Mutations in a minibinder modelled against a Clostridium rubrerythrin domain

The target, a rubrerythrin diiron-binding domain-containing protein from Clostridium (possibly one domain of it): MKQNGNEVLLKLQQGELDAVLVYRKLAELASSEEEKNVLLSIAADEGRHASIIREYSKEILKPCNKSSEEIEAAYKNLGKEKVFEMLINAEINGGPVYEKLGEEFPRLKEIAKDEIKHGNLLKGLIGKSNLN

The starting design, a minibinder of 78 residues: EIEIEDMDDDELIKLAKEYMKKMPNDPFSKELKKELQRAEKKVKKDPAARFLLKKLLRYVKAMMDYEEYRGKRKSILN

Folding the sequences together gives this model.
Amino acid sequence: MKQNGNEVLLKLQQGELDAVLVYRKLAELASSEEEKNVLLSIAADEGRHASIIREYSKEILKPCNKSSEEIEAAYKNLGKEKVFEMLINAEINGGPVYEKLGEEFPRLKEIAKDEIKHGNLLKGLIGKSNLN
Amino acid sequence: EIEIEDMDDDELIKLAKEYMKKMPNDPFSKELKKELQRAEKKVKKDPAARFLLKKLLRYVKAMMDYEEYRGKRKSILN
Repeated sequence: MKQNGNEVLLKLQQGELDAVLVYRKLAELASSEEEKNVLLSIAADEGRHASIIREYSKEILKPCNKSSEEIEAAYKNLGKEKVFEMLINAEINGGPVYEKLGEEFPRLKEIAKDEIKHGNLLKGLIGKSNLN
Repeated sequence: EIEIEDMDDDELIKLAKEYMKKMPNDPFSKELKKELQRAEKKVKKDPAARFLLKKLLRYVKAMMDYEEYRGKRKSILN
């Protein structure tokens, strides 16, 4: 089997898998059907991102629920806006990283595009929440 | 080797400081370093910062490993 830098991406792959559980947990906590559906769409994207990365890494990883448990606790203790602001930051910082790695691993540019989309979707959920 | 998802706050802080020392000084890396530093300083006070810190550490590790991979490839060709 060919060595091609596949180990470079394993921590990112794990992060995408863990994010599936994070966004599913937030969808469970959602205050509206619209919010729930947006969060579930992001969770589905994170799963697809993990699959894209797996094409390069050639490794199967399992999601870990520690981040989803931490996010649920933060949500209950600090509120939705604080949690979503941190998630927006994480998504936005991911875009340029995946874009740069896309020079070697071209399909990661698809993930870079989605990171911007997710940041914008989450910003929308905070704006709608603040109006209520 | 402890996985990032299994690290406690002290371990995450130590790793973040280690990564910040190794990061290059180009504009992209400087911006990521600022965000990493902010998250690292917040992690004990703010549980939400913990998720952000872990994501940033994964991003930085991937970038550092990618640059090392590129460097090894150039060395082999020389």

The site was a largely helical face of the target, with nonpolar side chains such as Leu12, Met86, Leu87, Val97 and Leu101 among charged ones such as Lys11, Asp18, Glu70 and Glu104. The binder laid its third helix across this face, with further contacts from its second helix and N-terminal loop. Nothing here was measured: structures and outcomes alike are computed predictions. Each mutant was compared with the working design, the best found up to that point, which initially was the starting design.

Ala48Gln/Ala62Leu ranked far lower. Both alanines lay on the binder's third helix, Ala48 against target Met86 and Ala62 against target Leu12. The mutant could not be placed reliably on the target, so its contacts were unknown. Larger side chains may have held the helix away from the surface, although either mutation could have been responsible.

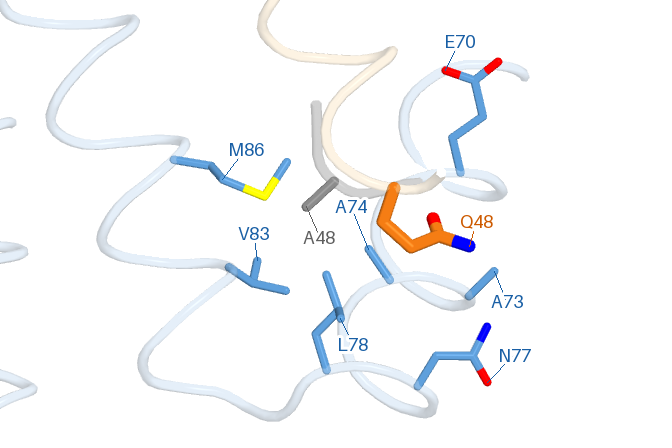
Ala48Gln near target Ala74, Leu78, Val83 and Met86, with the old side chain in gray, the new one in orange and target residues in blue, as in all the close-ups. In every panel, a dashed line is a polar contact in that particular model; the text counts only contacts that most of the models share.

With Leu32Val/Tyr66Arg, predicted affinity was much lower. Binder Leu32, on the second helix, had touched target Asn93, while Tyr66, on the third, had rested against target Leu101, Glu104 and Phe105. No dependable pose emerged. Valine has less reach than leucine, and arginine, though it could in principle pair with Glu104, lacks a ring to cover the two hydrophobic residues. Both losses may have mattered.

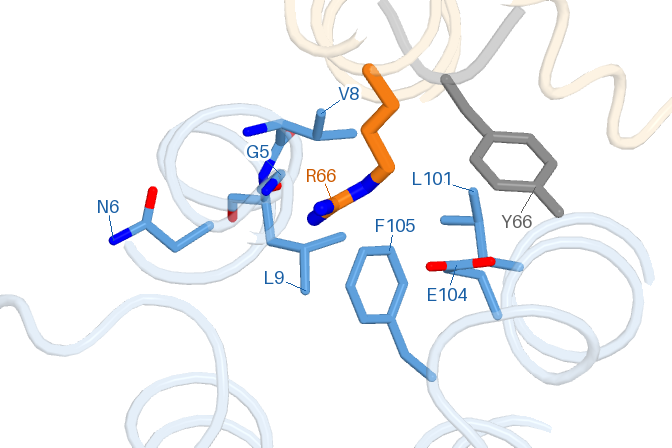
Tyr66Arg, laid onto the earlier design's pose, near target Leu101, Glu104 and Phe105.

Ile4Asn/Leu56Tyr was expected to reduce affinity. Ile4, in the binder's N-terminal loop, had leaned on target Lys11, and Leu56, on the third helix, on target Asn93. The mutant's position was uncertain. Asparagine may be a poor partner for the hydrocarbon stem of a lysine, or tyrosine too bulky for the space beside Asn93.

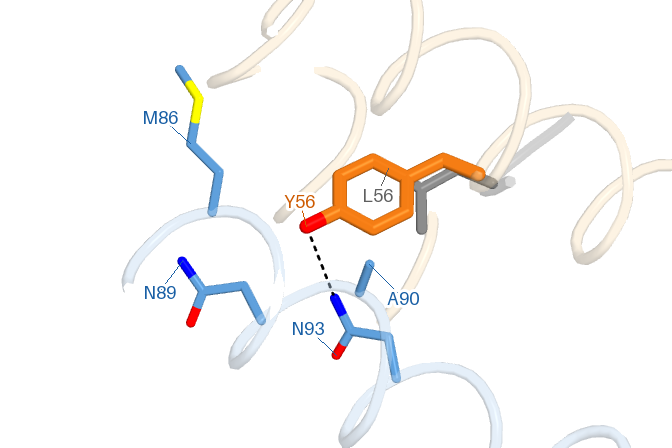
Leu56Tyr near target Met86, Asn89, Ala90 and Asn93.

The modelled interface deteriorated with Ala48Glu/Asp65His. This pair put a charge where binder Ala48 had met target Met86, and a ring where Asp65, further along the same helix, had met target Val8. No trustworthy arrangement of the chains was found. Crowding at position 48 would fit both this result and the earlier glutamine, but each came with a second mutation.

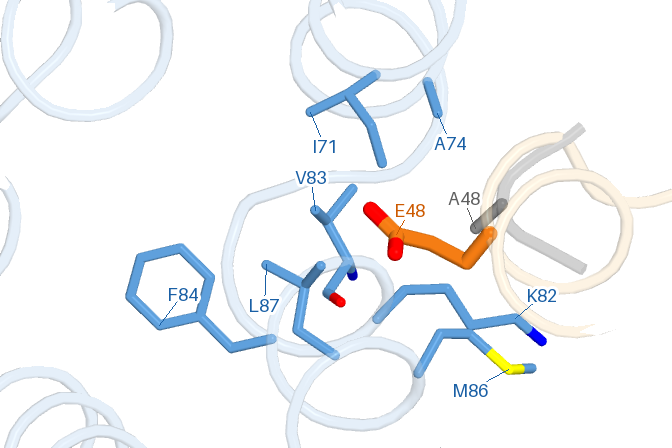
Ala48Glu, laid onto the earlier design's pose, near target Lys82, Val83 and Met86.

Tyr59Val/Met63Val lowered predicted affinity sharply. In the middle of the binder's third helix, Tyr59 had packed against target Leu12, Asn93, Gly94 and Val97 and hydrogen-bonded to the backbone of Ala90. Binder Met63 had reached target Val97, Lys100 and Leu101. The mutant had no well-defined pose, plausibly because two short valines could neither fill this central space nor supply the hydrogen bond.

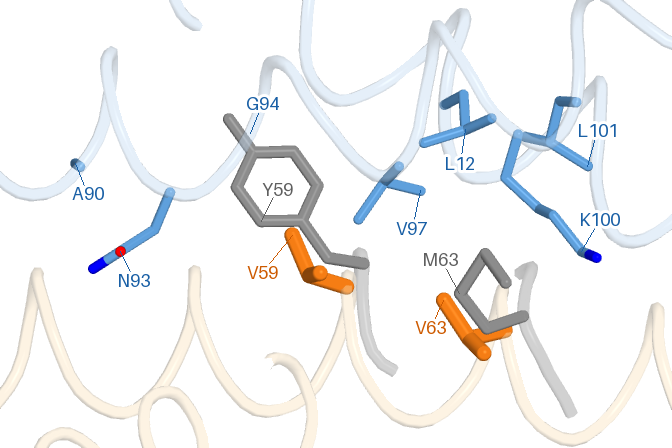
Tyr59Val/Met63Val near target Leu12, Ala90, Gly94, Val97 and Leu101.

Asp26Pro left the ranking essentially unchanged. Neither residue at this binder loop position made a lasting contact with the target, which probably explains the tolerance. Binder Glu35 picked up a contact with target Asn93, to no evident benefit, and the mutation was not kept.

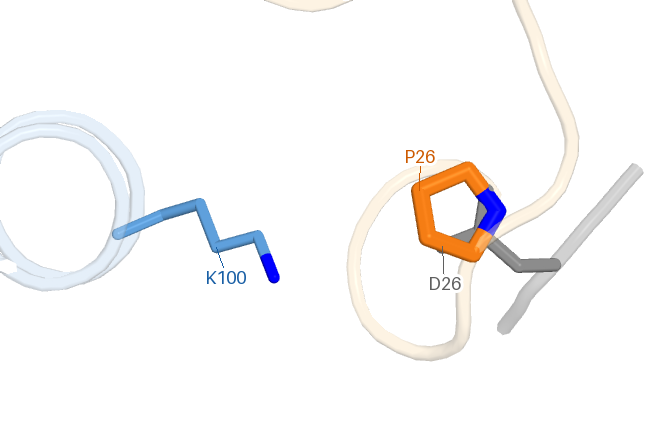
Asp26Pro near target Lys100.

For Glu35Ile, predicted affinity was lower. On the binder's second helix, Glu35 had hydrogen-bonded to target Asn89; isoleucine cannot form that bond and found no stable contact in its place. Binder Glu5, Phe28 and Arg50 also lost their packing against target Cys64, Pro96 and Glu70, respectively. New contacts from binder Pro47 to target Ala74 and from binder Tyr66 to target Glu104 apparently did not compensate.

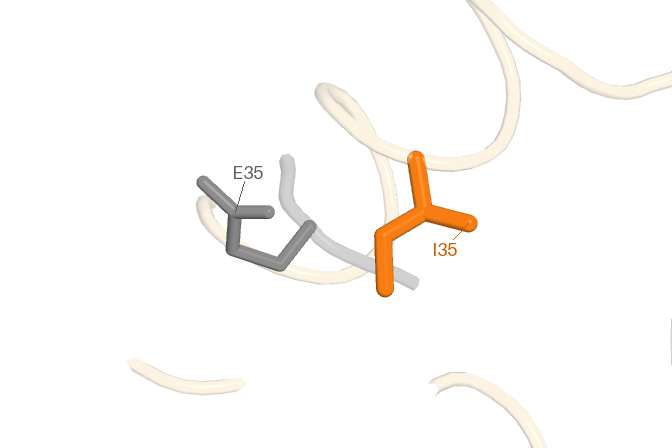
Glu35Ile, with the old binder laid onto the new pose and no target residue close enough to be drawn.

Leu32Ile also ranked lower. Binder Leu32 had packed against target Asn93, which isoleucine only grazed. The hydrogen bond from binder Glu35 to target Asn89 disappeared, along with packing on target Cys64 and Glu70, while binder Asp46 gained packing on target Lys82. Since the two side chains are isomers, shape was the likely issue. Branching next to the backbone, shared by the valine tried earlier, seemed to suit this position poorly.

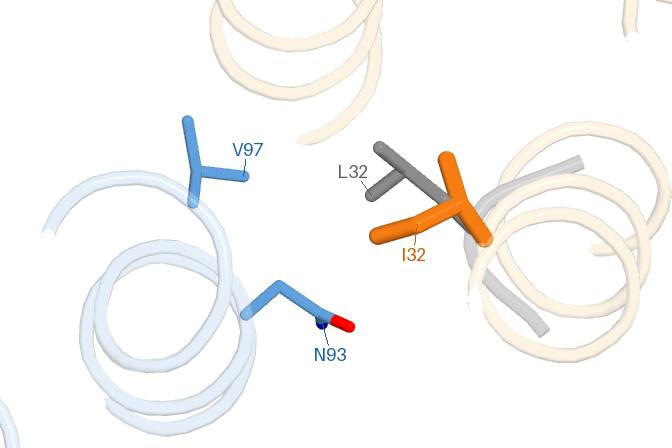
Leu32Ile near target Asn93 and Val97.

Lys54Phe/Asp65Met was expected to reduce affinity greatly. Lys54, on the binder's third helix, had formed a salt bridge with target Glu70, which phenylalanine cannot do. Methionine offered a hydrophobic partner for target Val8 in place of binder Asp65, but the complex was too uncertain to show whether they met. Losing the charge pair was a plausible cause, though the methionine could not be excluded.

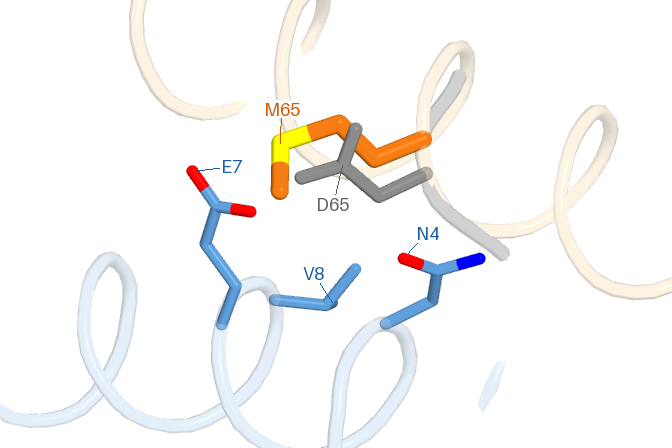
Asp65Met near target Asn4, Glu7 and Val8.

Ala48Gly made no appreciable difference to predicted affinity and was not kept. Without the methyl group that had rested on target Met86, the position only brushed target Ala74, Leu78 and Met86. Binder Leu52 also lost touch with Met86, while binder Pro47 reached target Ala74. The methyl therefore seemed dispensable, and the results at position 48 were consistent with a spot that simply needs to stay small.

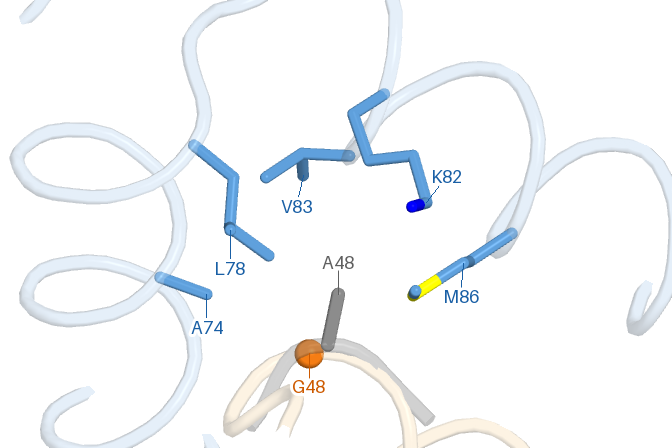
Ala48Gly near target Ala74, Leu78 and Met86.

With Glu35Phe/Tyr66Asp, the modelled interface deteriorated severely, and no credible pose remained. Phenylalanine could not make binder Glu35's hydrogen bond to target Asn89, a loss it shared with the earlier isoleucine. Aspartate removed the binder ring that had covered target Leu101 and Phe105, and may have been repelled by target Glu104. Both charges had now fared badly at position 66, though never as single mutations.

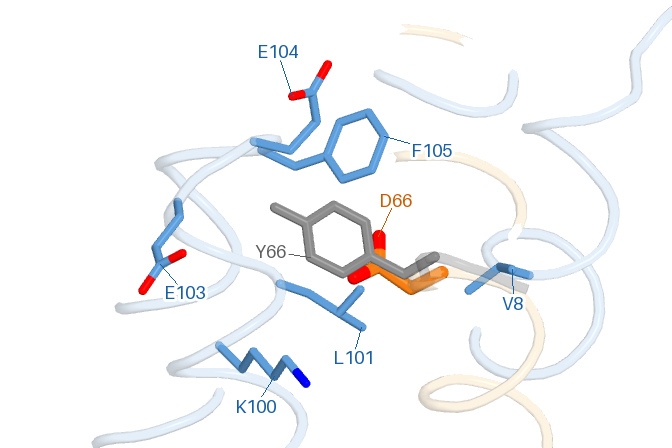
Tyr66Asp near target Leu101, Glu104 and Phe105.

Glu1Ile ranked about level with the working design and was not adopted. The binder's first residue had no persistent contact with the target as either glutamate or isoleucine, so the added hydrophobic surface apparently went unused.

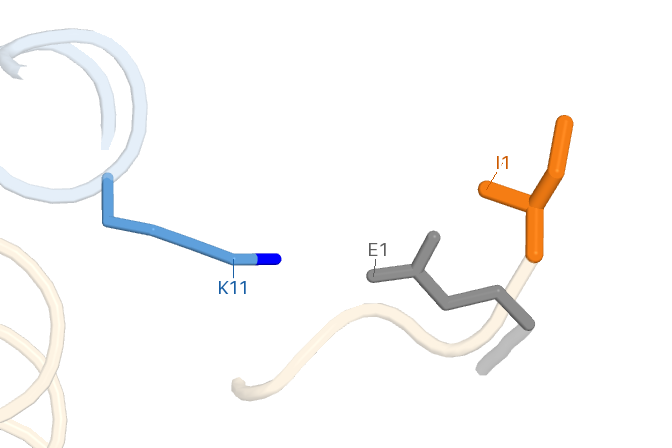
Glu1Ile near target Lys11.

Predicted affinity was lower for Leu52Asn. From the binder's third helix, Leu52 had lain across target Met86, Asn89 and Ala90, and its replacement left the docking uncertain. A shorter, polar side chain would probably cover this patch less well, and burying an amide is costly unless it finds hydrogen-bond partners.

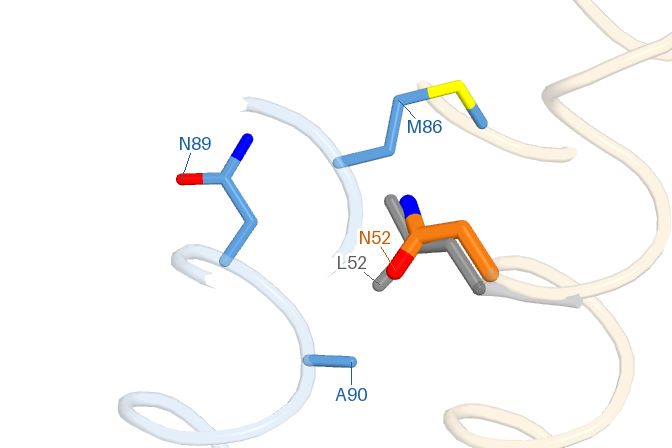
Leu52Asn near target Met86, Asn89 and Ala90.

Phe51Tyr ranked far higher and became the working design. Phe51, on the binder's third helix, had sat among target Val22, Ser67, Ile71 and Leu87. Tyrosine kept all of these contacts and also reached target Ala90. Elsewhere, binder Leu32 gained packing on target Val97, Glu35 on target Asn93 and Arg58 on target Gln14. The slightly longer side chain may have filled the pocket more completely and seated the binder better. No hydrogen bond from the new hydroxyl was seen, so the contacts only partly explained the size of the gain.

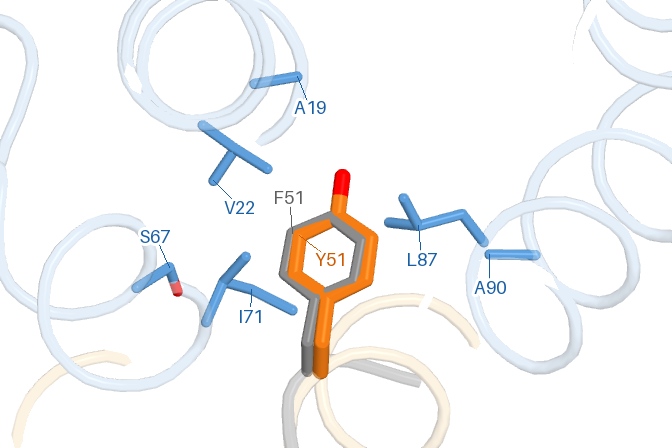
Phe51Tyr among target Val22, Ser67, Ile71, Leu87 and Ala90.

Made on this Tyr51 design, Leu52Val/Arg58Lys gave a much lower predicted affinity. Valine at binder position 52 still touched target Met86 but no longer Asn89 or Ala90. Binder Arg58 had formed a salt bridge with target Asp18, hydrogen-bonded to the backbone of Lys11 and packed along Lys11, Gln14 and Gly15; lysine held none of these contacts. The binder's N-terminal loop also rearranged, with Ile4 leaving target Lys11 and Glu5 approaching the like charge of target Glu70. Keeping a positive charge was seemingly no substitute for arginine's broad guanidinium group, although the valine may have shared the blame.

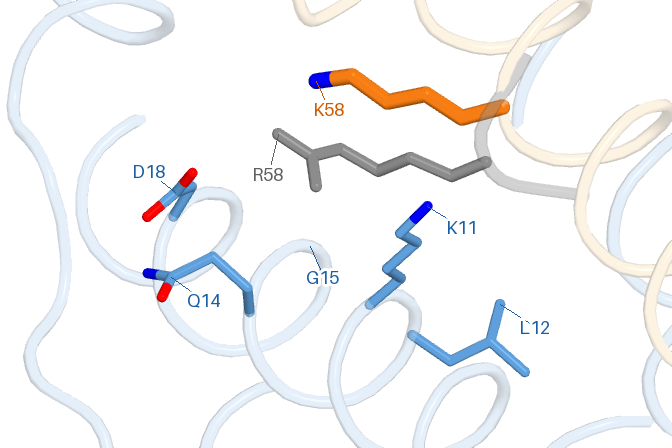
Arg58Lys near target Lys11, Gln14, Gly15 and Asp18.

Ile4Val/Tyr69Asn made the modelled interface deteriorate markedly. Valine at binder position 4 lost the contact with target Lys11. Late in the binder's third helix, Tyr69 had packed on target Val8 and Glu104 and hydrogen-bonded to the latter, whereas asparagine made only glancing contact with target Gly5 and Val8. Binder Tyr66 gained packing on target Lys100. Both replacements were probably too short for their old partners, and their effects could not be separated.

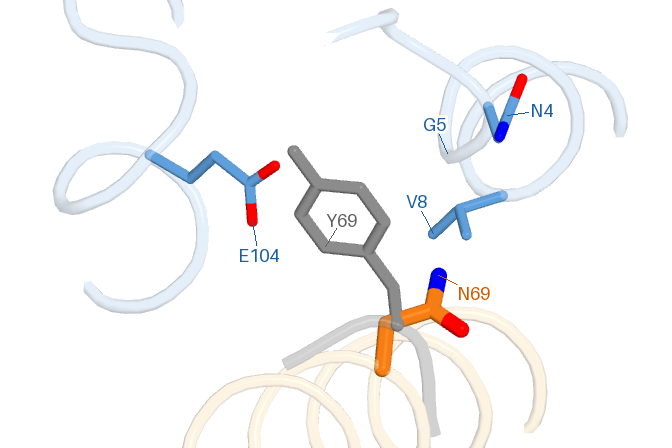
Tyr69Asn near target Gly5, Val8 and Glu104.

Lys55Ile ranked far lower. Isoleucine at this third-helix position still packed on target Ala90, as lysine had. However, binder Tyr51 lost its own contact with Ala90, and binder Glu5 lost its packing on target Cys64 and its hydrogen bond to the backbone of Ser67. A rigid, branched side chain may have disturbed the fit around Tyr51, or the positive charge may have been useful near target Glu16. The contacts alone did not account for so large a drop.

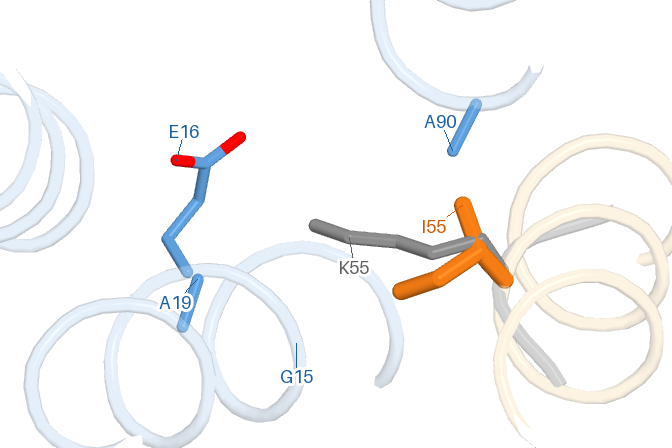
Lys55Ile near target Gly15, Glu16, Ala19 and Ala90.

Glu5Gln/Lys54Arg was expected to enhance affinity, and both mutations joined Tyr51 in the working design. Binder Glu5 had packed on target Cys64 and Lys66 and hydrogen-bonded to Ser67, but its negative charge lay close to that of target Asp18. Glutamine removed this pairing and packed on target Gln14 and Cys64, giving up the Ser67 bonds. Arginine at binder position 54 kept the salt bridge to target Glu70, though it came near the positive target Lys66. Binder Asp6 gained a backbone hydrogen bond to Lys66, while binder Arg50 lost its salt bridge to Glu70 and Arg58 its packing on Gln14. Relief of repulsion was a plausible explanation, but neither mutation was tested alone.

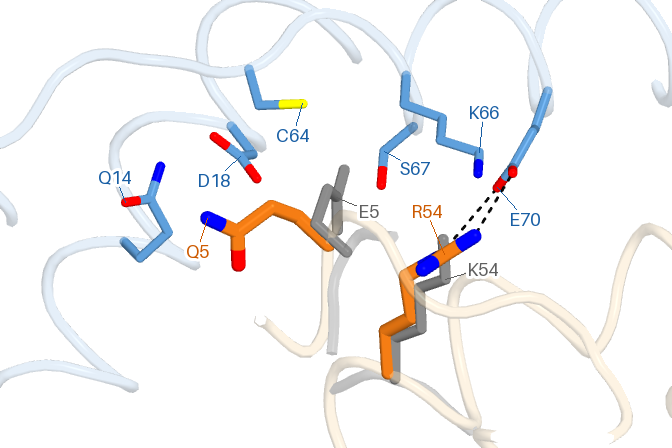
Glu5Gln/Lys54Arg near target Gln14, Asp18, Cys64, Lys66, Ser67 and Glu70.

The best design overall was Glu5Gln/Phe51Tyr/Lys54Arg, which ranked far above the starting design and had a confidently predicted interface.

Its sequence: EIEIQDMDDDELIKLAKEYMKKMPNDPFSKELKKELQRAEKKVKKDPAARYLLRKLLRYVKAMMDYEEYRGKRKSILN

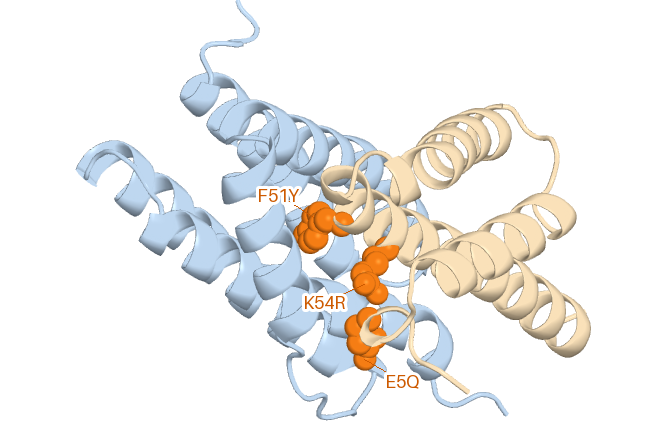
The final complex, with the target in pale blue, the binder in pale orange and the side chains that differ from the start as orange spheres.

Against this target, the predictions favored a long helix carrying large side chains at the main packing sites. The clearest preference was for tyrosine at binder position 51, among target Val22, Ile71, Leu87 and Ala90. Single mutations also supported keeping leucines at 32 and 52, flexible Lys55 beside the tyrosine, and Glu35 as a hydrogen-bond partner for target Asn89. Evidence from double mutants, which was less direct, favored Tyr59 and Met63 around target Val97, Tyr66 over target Leu101 and Phe105, Tyr69 against target Glu104, and Ile4 along target Lys11. It also pointed to a positive residue at 54 for target Glu70, and to arginine at 58 with a neutral residue at 5 near target Asp18.

The predictions argued against shortening these packing residues or replacing polar and charged interface residues with hydrophobic ones, and more tentatively against enlarging binder positions 48, 56 and 62. Even conservative swaps such as Leu32Ile carried a predicted cost, whereas the mutations at binder positions 1 and 26, which lacked lasting target contacts, changed little.